Reading an antibody interface on beta-galactosidase

The antibody Fv in this study covers a mostly helical surface of its beta-galactosidase target, where hydrophobic side chains lie among histidines and acidic residues, next to a short loop. Every gain, loss and unchanged result described here is a computational estimate, as is every structure, and none is a measurement.

Target sequence: MAKMSAKEMSLRAIELYYEGKHDELETILDALRERAPKTHRRTVEHLDSIIHDNAMLDVIGEIELW

Starting design: VH: QVQLQESGPGLVKPSETLSLTCTVSGGSMGSVLHSWGWIRQPPGKGLEWIGSISSYGYTYYNPSLKSRVTISVDTSKNQFSLKMNSMTAADTAVYYCARITLAPPTSRFQRPRLYFAYWGQGTLVTVSS VL: QSALTQPPSVSGAPGQRVAISCTGSSANIGAGYDVHWYQQLPRTAPKLLIYGNSKRASGVPDRFSGSQSGTSASLVITGLQPEDEADYFCQSYDSSLRAKVFGTGTKVTVL

A model of the two together, with the target as the first chain:
């Protein structure tokens, strides 16, 4: 967790979701919320889209542009 | 254990708006892995998903009802709510609130695994003159 | 037609095996969406029984089992008990309807 950028934390969150590591996902989202609230909100919006709208995996490519 | 309880009027006049609240106890509403849903069941009939709201306020509605449904969440009160406009006799049903839970995927290509983990006891809403 | 179809009723004597089908389509079960099962005892709320096609919820006896193949799913009750008399609903997601969908429901009667 130390030394990761907000962007790297967002990409790690998406990865943790697909790996099924829900405890680690919650931990990194909590850290992201404290460190970079706007990035946290965007990350959660993308996770909600993946979970509820069956969004394609383009989310990682979009975060790379942040 | 997480418990859910519906509250609101049991009688609504035709054309008026139904307003229900679900109070969540025994747990928080803050996880991205949970969402909060409304389901209804006409007497003696099957179940219909009305819609849901994520802990962060994003709403997902049954397209058959979307034009007249609003779901909202107030995490500081551990509550979420349903408003349904233009009620008719066909809307008479038991209304349930529920927590929707995401199960972890077993492969990276699996569709999201959402299920209604916990249900309220239900509240009968009758639409009658 | 309903997106998930179940037989209206099945019955069995105590100790017997009953099976409840949930017939879907390529838009729901066949598209890879899980099937979940709920038990509704008379005049009560539904209760989660099986999630993720085959995982039993906490406290559910192992005589309940679920499976999925192709566009259909099945709930099997072995060692049928009088307290199993209830309505049973399958549930999935339908991508054509863009909605969570419940099956038509099956009443299990214990003879």
């Amino acid at each position: 967790m130390a030394k990761m950028s907000a962007k790297e934390m967002s990409l790690r969150a998406i990865e943790l979701y697909y790996e099924g590591k829900h405890d680690e996902l919650e931990t990194i989202l909590d850290a992201l919320r404290e460190r970079a609230p706007k990035t946290h909100r965007r990350t959660v919006e993308h996770l909600d889209s993946i979970i509820h709208d069956n969004a394609m995996l383009d989310v990682i490519g979009e975060i790379e542009l942040w | 254990q997480v418990q859910l309880q519906e509250s609101g009027p049991g009688l609504v006049k035709p054309s008026e708006t139904l307003s229900l609240t679900c109070t969540v106890s025994g747990g928080s509403m803050g996880s991205v892995l949970h969402s909060w849903g409304w389901i209804r069941q006409p007497p003696g009939k099957g179940l219909e998903w009305i819609g849901s709201i994520s802990s962060y306020g994003y709403t997902y509605y049954n397209p058959s009802l979307k034009s007249r449904v609003t779901i909202s969440v107030d995490t500081s009160k551990n509550q979420f709510s349903l408003k349904m406009n233009s009620m008719t006799a066909a809307d008479t049903a038991v209304y349930y609130c529920a927590r929707i839970t995401l199960a972890p995927p077993t492969s990276r290509f699996q569709r999201p695994r959402l299920y209604f983990a916990y249900w309220g006891q239900g509240t009968l809403v009758t639409v009658s003159s | 037609q309903s997106a998930l179809t179940q037989p209206p009723s099945v019955s069995g004597a105590p100790g017997q095996r009953v099976a409840i089908s949930c017939t879907g389509s390529s838009a729901n079960i066949g598209a890879g969406y899980d099937v979940h099962w709920y038990q509704q005892l008379p005049r009560t709320a539904p209760k989660l029984l099986i999630y993720g096609n085959s995982k039993r919820a906490s406290g559910v006896p192992d005589r309940f089992s679920g499976s999925q193949s192709g566009t259909s799913a099945s709930l099997v009750i072995t060692g049928l008990q009088p307290e199993d008399e209830a309505d049973y609903f399958c549930q999935s997601y339908d991508s054509s309807l863009r909605a969570k969908v419940f099956g038509t429901g099956t009443k299990v009667t214990v003879l």

Residues are numbered sequentially along each chain, not by an antibody convention. Each trial mutates the working design, the best so far, and is compared with it.

1. What does heavy-chain S54D do in CDR-H2? Prediction: It is expected to hurt badly. The serine hydrogen-bonds to target D48, whereas the aspartate variant cannot be placed reliably. Repulsion between two neighboring carboxylates is a likely cause.

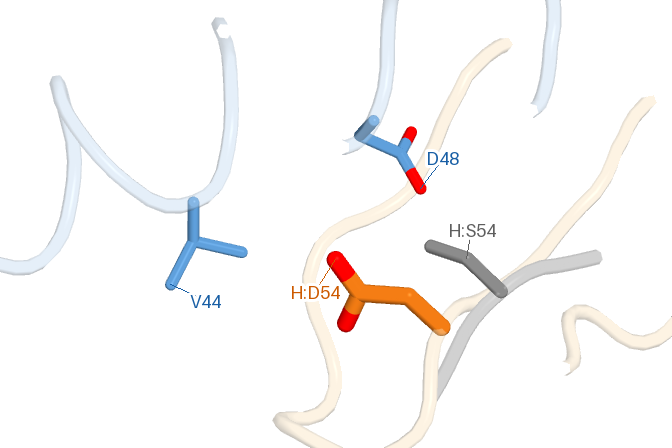
Heavy-chain S54D, with the old side chain in gray, the new one in orange, and target V44 and D48 in blue. Each close-up shows one of several predicted models, with close polar atoms joined by dashes; the text goes by what most predictions agree on, which may be fewer bonds.

2. How does heavy-chain P112I fare in CDR-H3? Prediction: It is predicted to weaken binding. The proline rests against target I51, but the model is unsure how the isoleucine variant sits. Proline's rigid ring may help shape this loop.

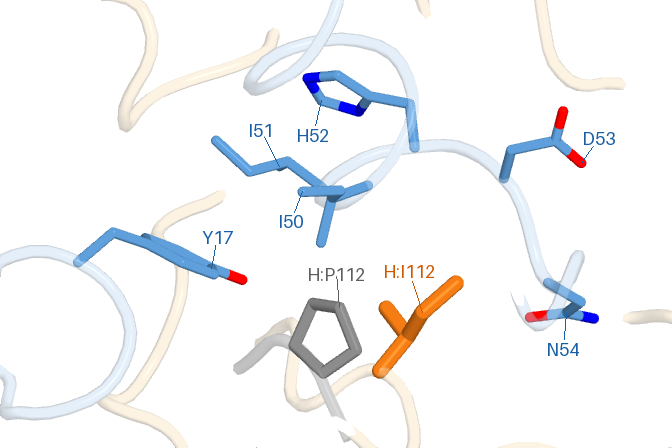
Heavy-chain P112I with target Y17 and I50 through N54.

3. What about heavy-chain P105R, in the same loop? Prediction: This variant is expected to be a much stronger binder, and it becomes the working design. Proline touches only target G20, while arginine lies against target Y17 and Y18 and hydrogen-bonds to Y17. A long, flexible side chain with a polar tip plausibly suits these aromatic rings.

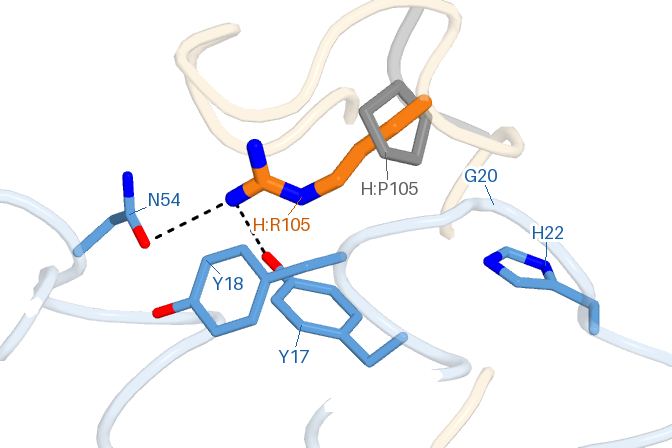
Heavy-chain P105R with target Y17, Y18 and G20.

4. What happens next door with heavy-chain P104N? Prediction: The mutation is expected to hurt. Proline contacts target G20 and H22; asparagine keeps H22 and hydrogen-bonds to the G20 backbone. Elsewhere, heavy-chain Y58 loses contact with target D48. The new bond may not repay the lost packing.

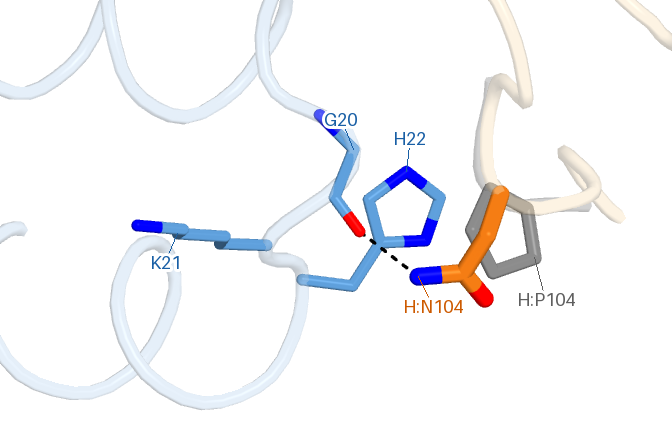
Heavy-chain P104N with target G20, K21 and H22.

5. How does heavy-chain L102V affect CDR-H3? Prediction: It is predicted to strengthen binding and is carried forward. Leucine reaches target Y17, H22 and I51, while the shorter valine keeps only I51. However, heavy-chain L33 now meets target L25, and heavy-chain Y60 hydrogen-bonds to target D48, so the smaller residue may let neighboring loops settle better.

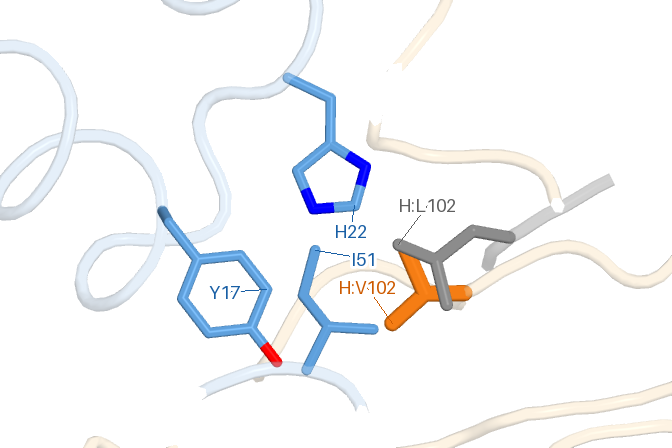
Heavy-chain L102V with target Y17, H22 and I51.

6. What does heavy-chain P104N do in this new background? Prediction: Binding is expected to stay about the same. Asparagine retains both of proline's partners, target G20 and H22, and hydrogen-bonds to each. Those bonds may merely replace ones made with water. Proline stays.

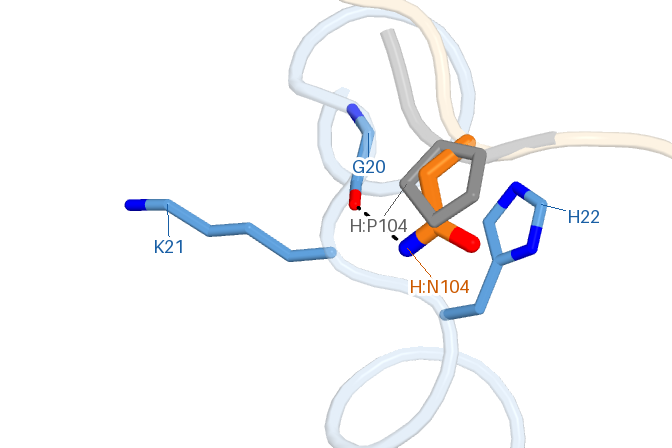
Heavy-chain P104N beside target G20, K21 and H22.

7. And heavy-chain Y60S + P104N together? Prediction: Little change in binding is expected, and neither is kept. Asparagine repeats its contacts from the previous trial. In CDR-H2, serine gives up tyrosine's hydrogen bond to target D48 and its contact with H52. The backbones of heavy-chain V32 and H34 gain bonds to target H52, while heavy-chain Y58 leaves target E45, suggesting an even trade.

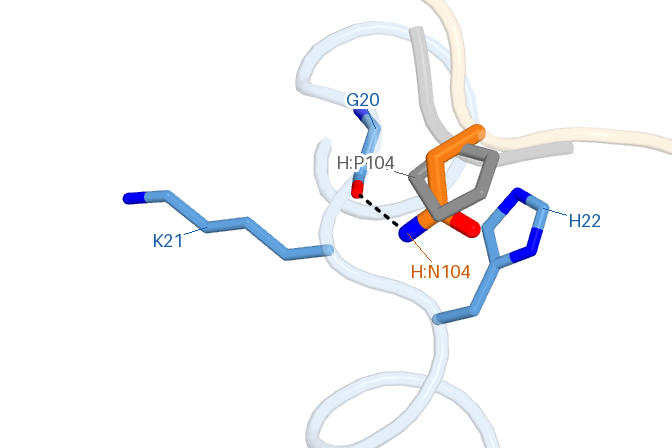
Heavy-chain P104N, one of the pair, with target G20, K21 and H22.

8. What comes of heavy-chain R105W + L114Q in CDR-H3? Prediction: The result is expected to be a much weaker binder. Tryptophan keeps target Y18 but loses Y17. Glutamine still touches target H52 but swaps leucine's packing against I51 for a bond to its backbone. A salt bridge from heavy-chain R108 to target E15 also disappears. Either mutation, or both, could be responsible.

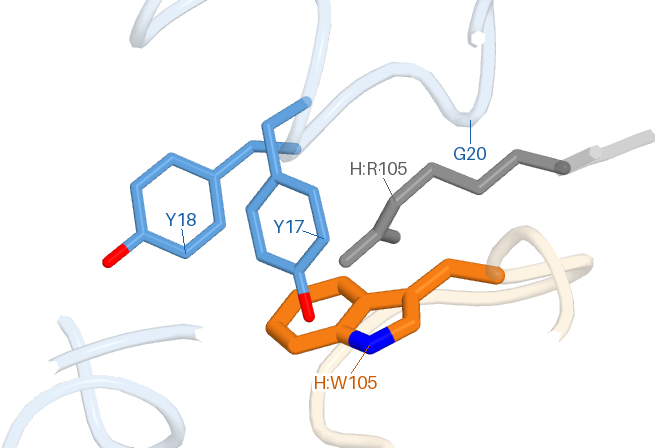
Heavy-chain R105W with target Y17, Y18 and G20.

9. How does heavy-chain S54A fare? Prediction: It is predicted to leave binding essentially unchanged and is not kept. Alanine cannot make serine's hydrogen bond to target D48 and only grazes D48 and H52. Heavy-chain Y58 and Y60 also lose hydrogen bonds, while heavy-chain Y56 picks up target H40 and R41. The serine hydroxyl appears dispensable.

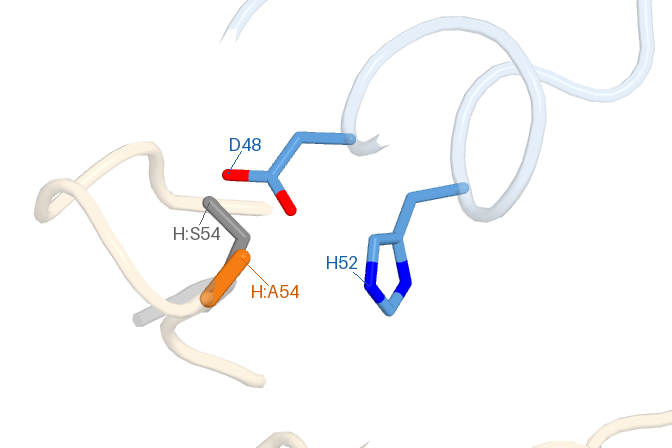
Heavy-chain S54A with target D48 and H52.

10. What does heavy-chain Y60S do alone? Prediction: It is expected to neither help nor hurt, so tyrosine stays. Serine loses the bond to target D48 and most of the contact with H52. Heavy-chain Y58 moves from target E45 toward S49 and H52, perhaps compensating for the missing ring.

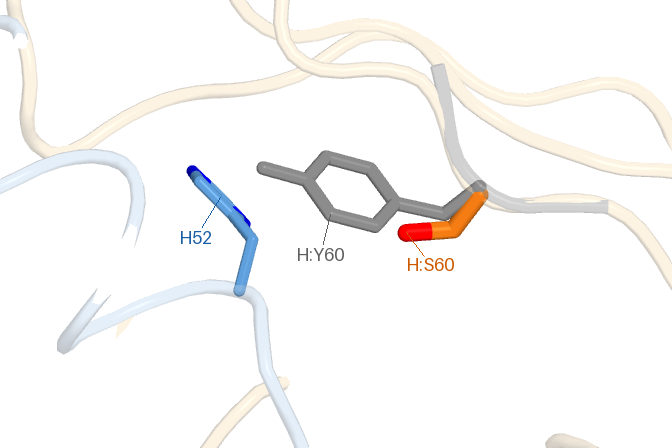
Heavy-chain Y60S near target H52, with the old binder overlaid on the new pose.

11. What about heavy-chain V32I in CDR-H1? Prediction: Similar binding is expected, and valine remains. Both side chains sit against target V44, L47 and D48. The extra carbon finds no new partner, and heavy-chain L33 loses touch with target L25.

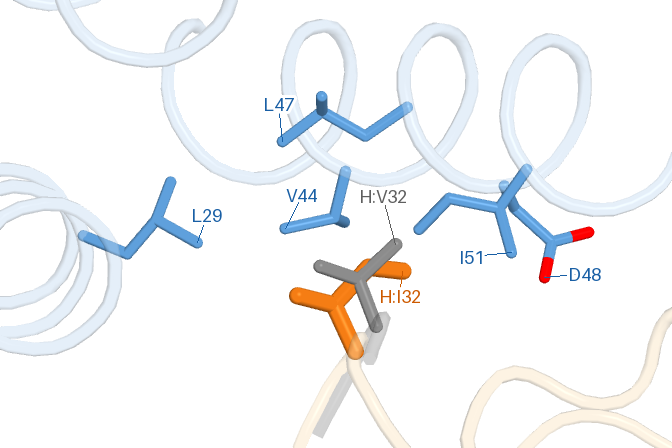
Heavy-chain V32I with target L29, V44, L47, D48 and I51.

12. How does heavy-chain Y58W play out in CDR-H2? Prediction: The effect on binding is predicted to be neutral, and it is not adopted. Tryptophan stays against target D48 but drops tyrosine's hydrogen bond and packing with E45, which suggests that E45 is not an essential anchor.

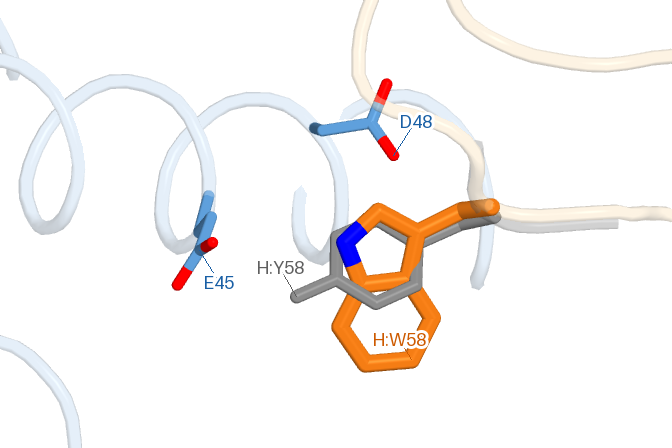
Heavy-chain Y58W with target E45 and D48.

13. What follows from heavy-chain Y61L + R105P? Prediction: The pair is predicted to weaken binding. Position 61 in CDR-H2 has no lasting target contact with either side chain. Proline touches target Y17 and Y18 but lacks arginine's hydrogen bond, and heavy-chain R108 loses its salt bridge to target E15. The reversal fits trial 3, although Y61L may contribute indirectly.

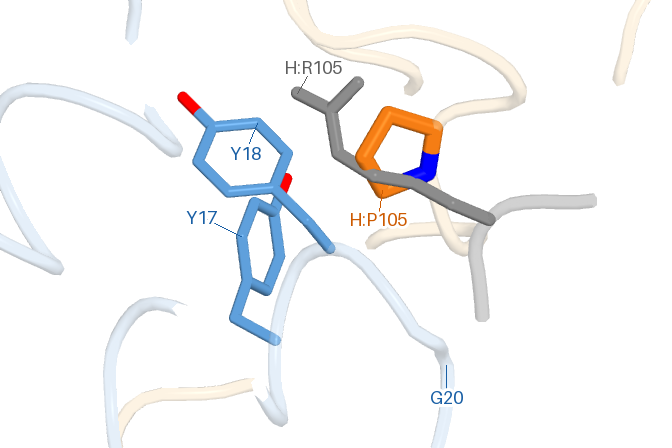
Heavy-chain R105P with target Y17, Y18 and G20.

14. What about heavy-chain Y56G + R105L? Prediction: This variant is expected to be a comparable binder and is not kept. Glycine removes a CDR-H2 contact with target V44. Leucine lies against target Y17 and Y18 without arginine's hydrogen bond, and the salt bridge to target E15 is again lost. Aliphatic packing may do much of the work at 105, though the two mutations could offset each other.

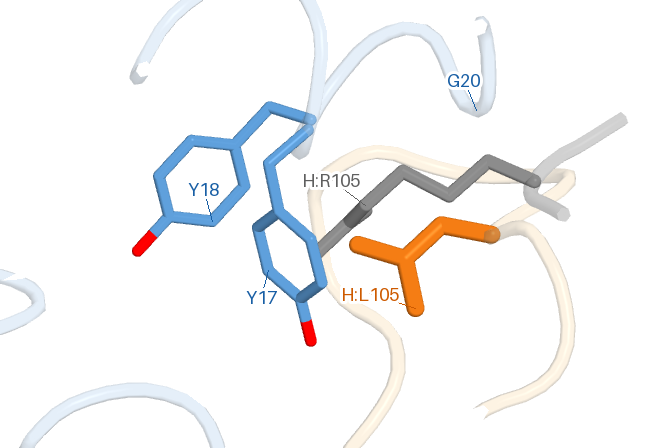
Heavy-chain R105L with target Y17, Y18 and G20.

15. How do heavy-chain S54A + Y60S behave together? Prediction: They are predicted to strengthen binding, and both join the working design. Both side-chain hydrogen bonds to target D48 go. Alanine nestles against target D48 and H52, while serine only brushes H52. Heavy-chain V32 gains target L29 and I51, plus a backbone hydrogen bond to H52. Each mutation is neutral alone, so trimming both may permit a closer fit.

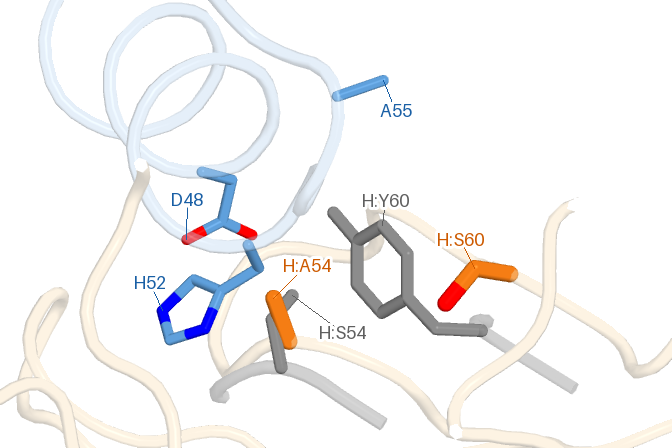
Heavy-chain S54A + Y60S with target D48, H52 and A55.

16. What do heavy-chain R105M + light-chain K100L do? Prediction: The combination is expected to hurt. Methionine keeps the packing against target Y17 and Y18 but not the hydrogen bond. In CDR-L3, leucine gives up lysine's bond to target N54. Heavy-chain V32 also loses its newly gained contacts. Removing two polar tips may be costly, but their shares cannot be separated.

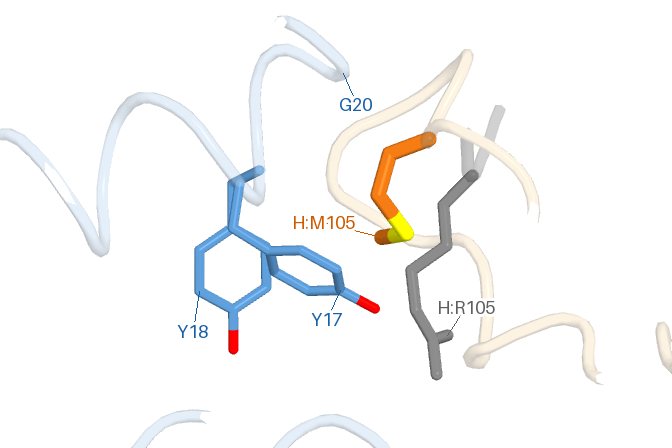
Heavy-chain R105M with target Y17, Y18 and G20.

17. How about heavy-chain Y56L + light-chain Y33R? Prediction: This design is expected to be a weaker binder. Leucine keeps target V44 and E45 and adds R41, but loses D48. In CDR-L1, arginine trades tyrosine's contact with target N54 for a bond to the L57 backbone and a salt bridge with D58. The binder shifts, and heavy-chain residues 56 to 58 lose their backbone bonds to target D48, which may outweigh the new charge pairing.

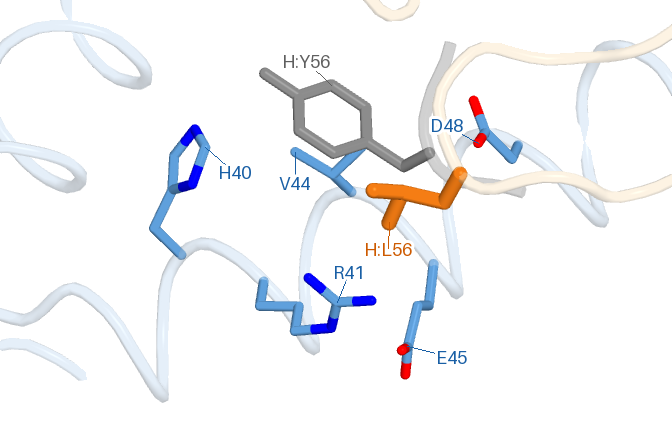
Heavy-chain Y56L with target R41, V44, E45 and D48.

18. What happens with heavy-chain R111K + light-chain K100N? Prediction: Binding is predicted to hold roughly steady, and neither is adopted. In CDR-H3, lysine loses arginine's contact with target L57. The light-chain asparagine only skims target N54, where K100 makes a hydrogen bond. A new bond from light-chain Y33 to the backbone of target N54 may compensate.

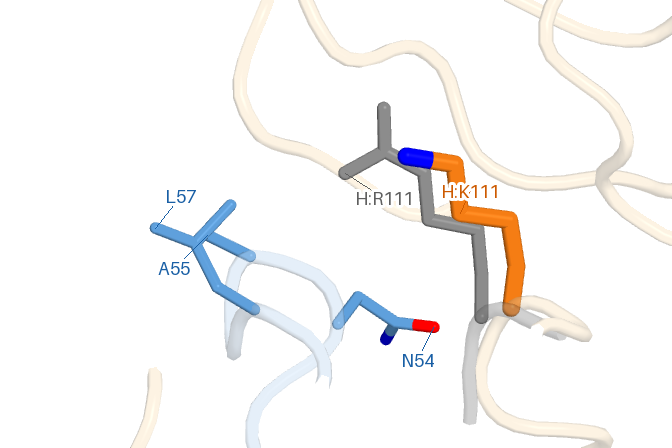
Heavy-chain R111K with target N54, A55 and L57.

The best design overall carries heavy-chain S54A + Y60S + L102V + P105R and is expected to be a much stronger binder than the starting antibody.

Final design: VH: QVQLQESGPGLVKPSETLSLTCTVSGGSMGSVLHSWGWIRQPPGKGLEWIGSIASYGYTSYNPSLKSRVTISVDTSKNQFSLKMNSMTAADTAVYYCARITVAPRTSRFQRPRLYFAYWGQGTLVTVSS VL: QSALTQPPSVSGAPGQRVAISCTGSSANIGAGYDVHWYQQLPRTAPKLLIYGNSKRASGVPDRFSGSQSGTSASLVITGLQPEDEADYFCQSYDSSLRAKVFGTGTKVTVL

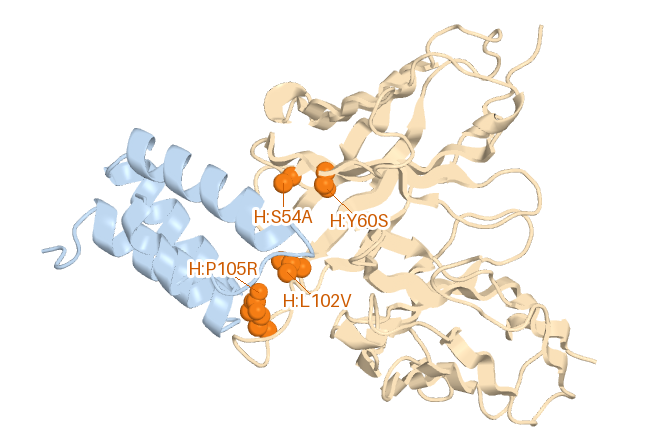
The whole final complex, with the target in pale blue, the binder in pale orange and the side chains that differ from the start as orange spheres.

So what does this target want? At target Y17 and Y18, the predictions favor a long, flexible side chain from heavy-chain position 105. Arginine is best supported, while leucine is tolerated in one pairing. Elsewhere in CDR-H3, they favor a compact valine at 102 against target I51 and give no reason to replace the prolines at 104 and 112.

Around target D48 and H52, they favor small residues at heavy-chain 54 and 60 together. In that arrangement, the backbone of heavy-chain 56 to 58 holds target D48, and the backbones of heavy-chain V32 and H34 hold target H52. Heavy-chain V32 also covers the hydrophobic patch of target L29, V44, L47 and I51, while light-chain Y33, Y93 and K100 surround target N54.

The clearest thing to avoid is a negative charge at heavy-chain 54, beside target D48. Paired mutations also argue, less directly, against tryptophan at heavy-chain 105 with glutamine at 114, against stripping the polar tips from both heavy-chain 105 and light-chain 100, and against changes that pull the CDR-H2 backbone away from target D48.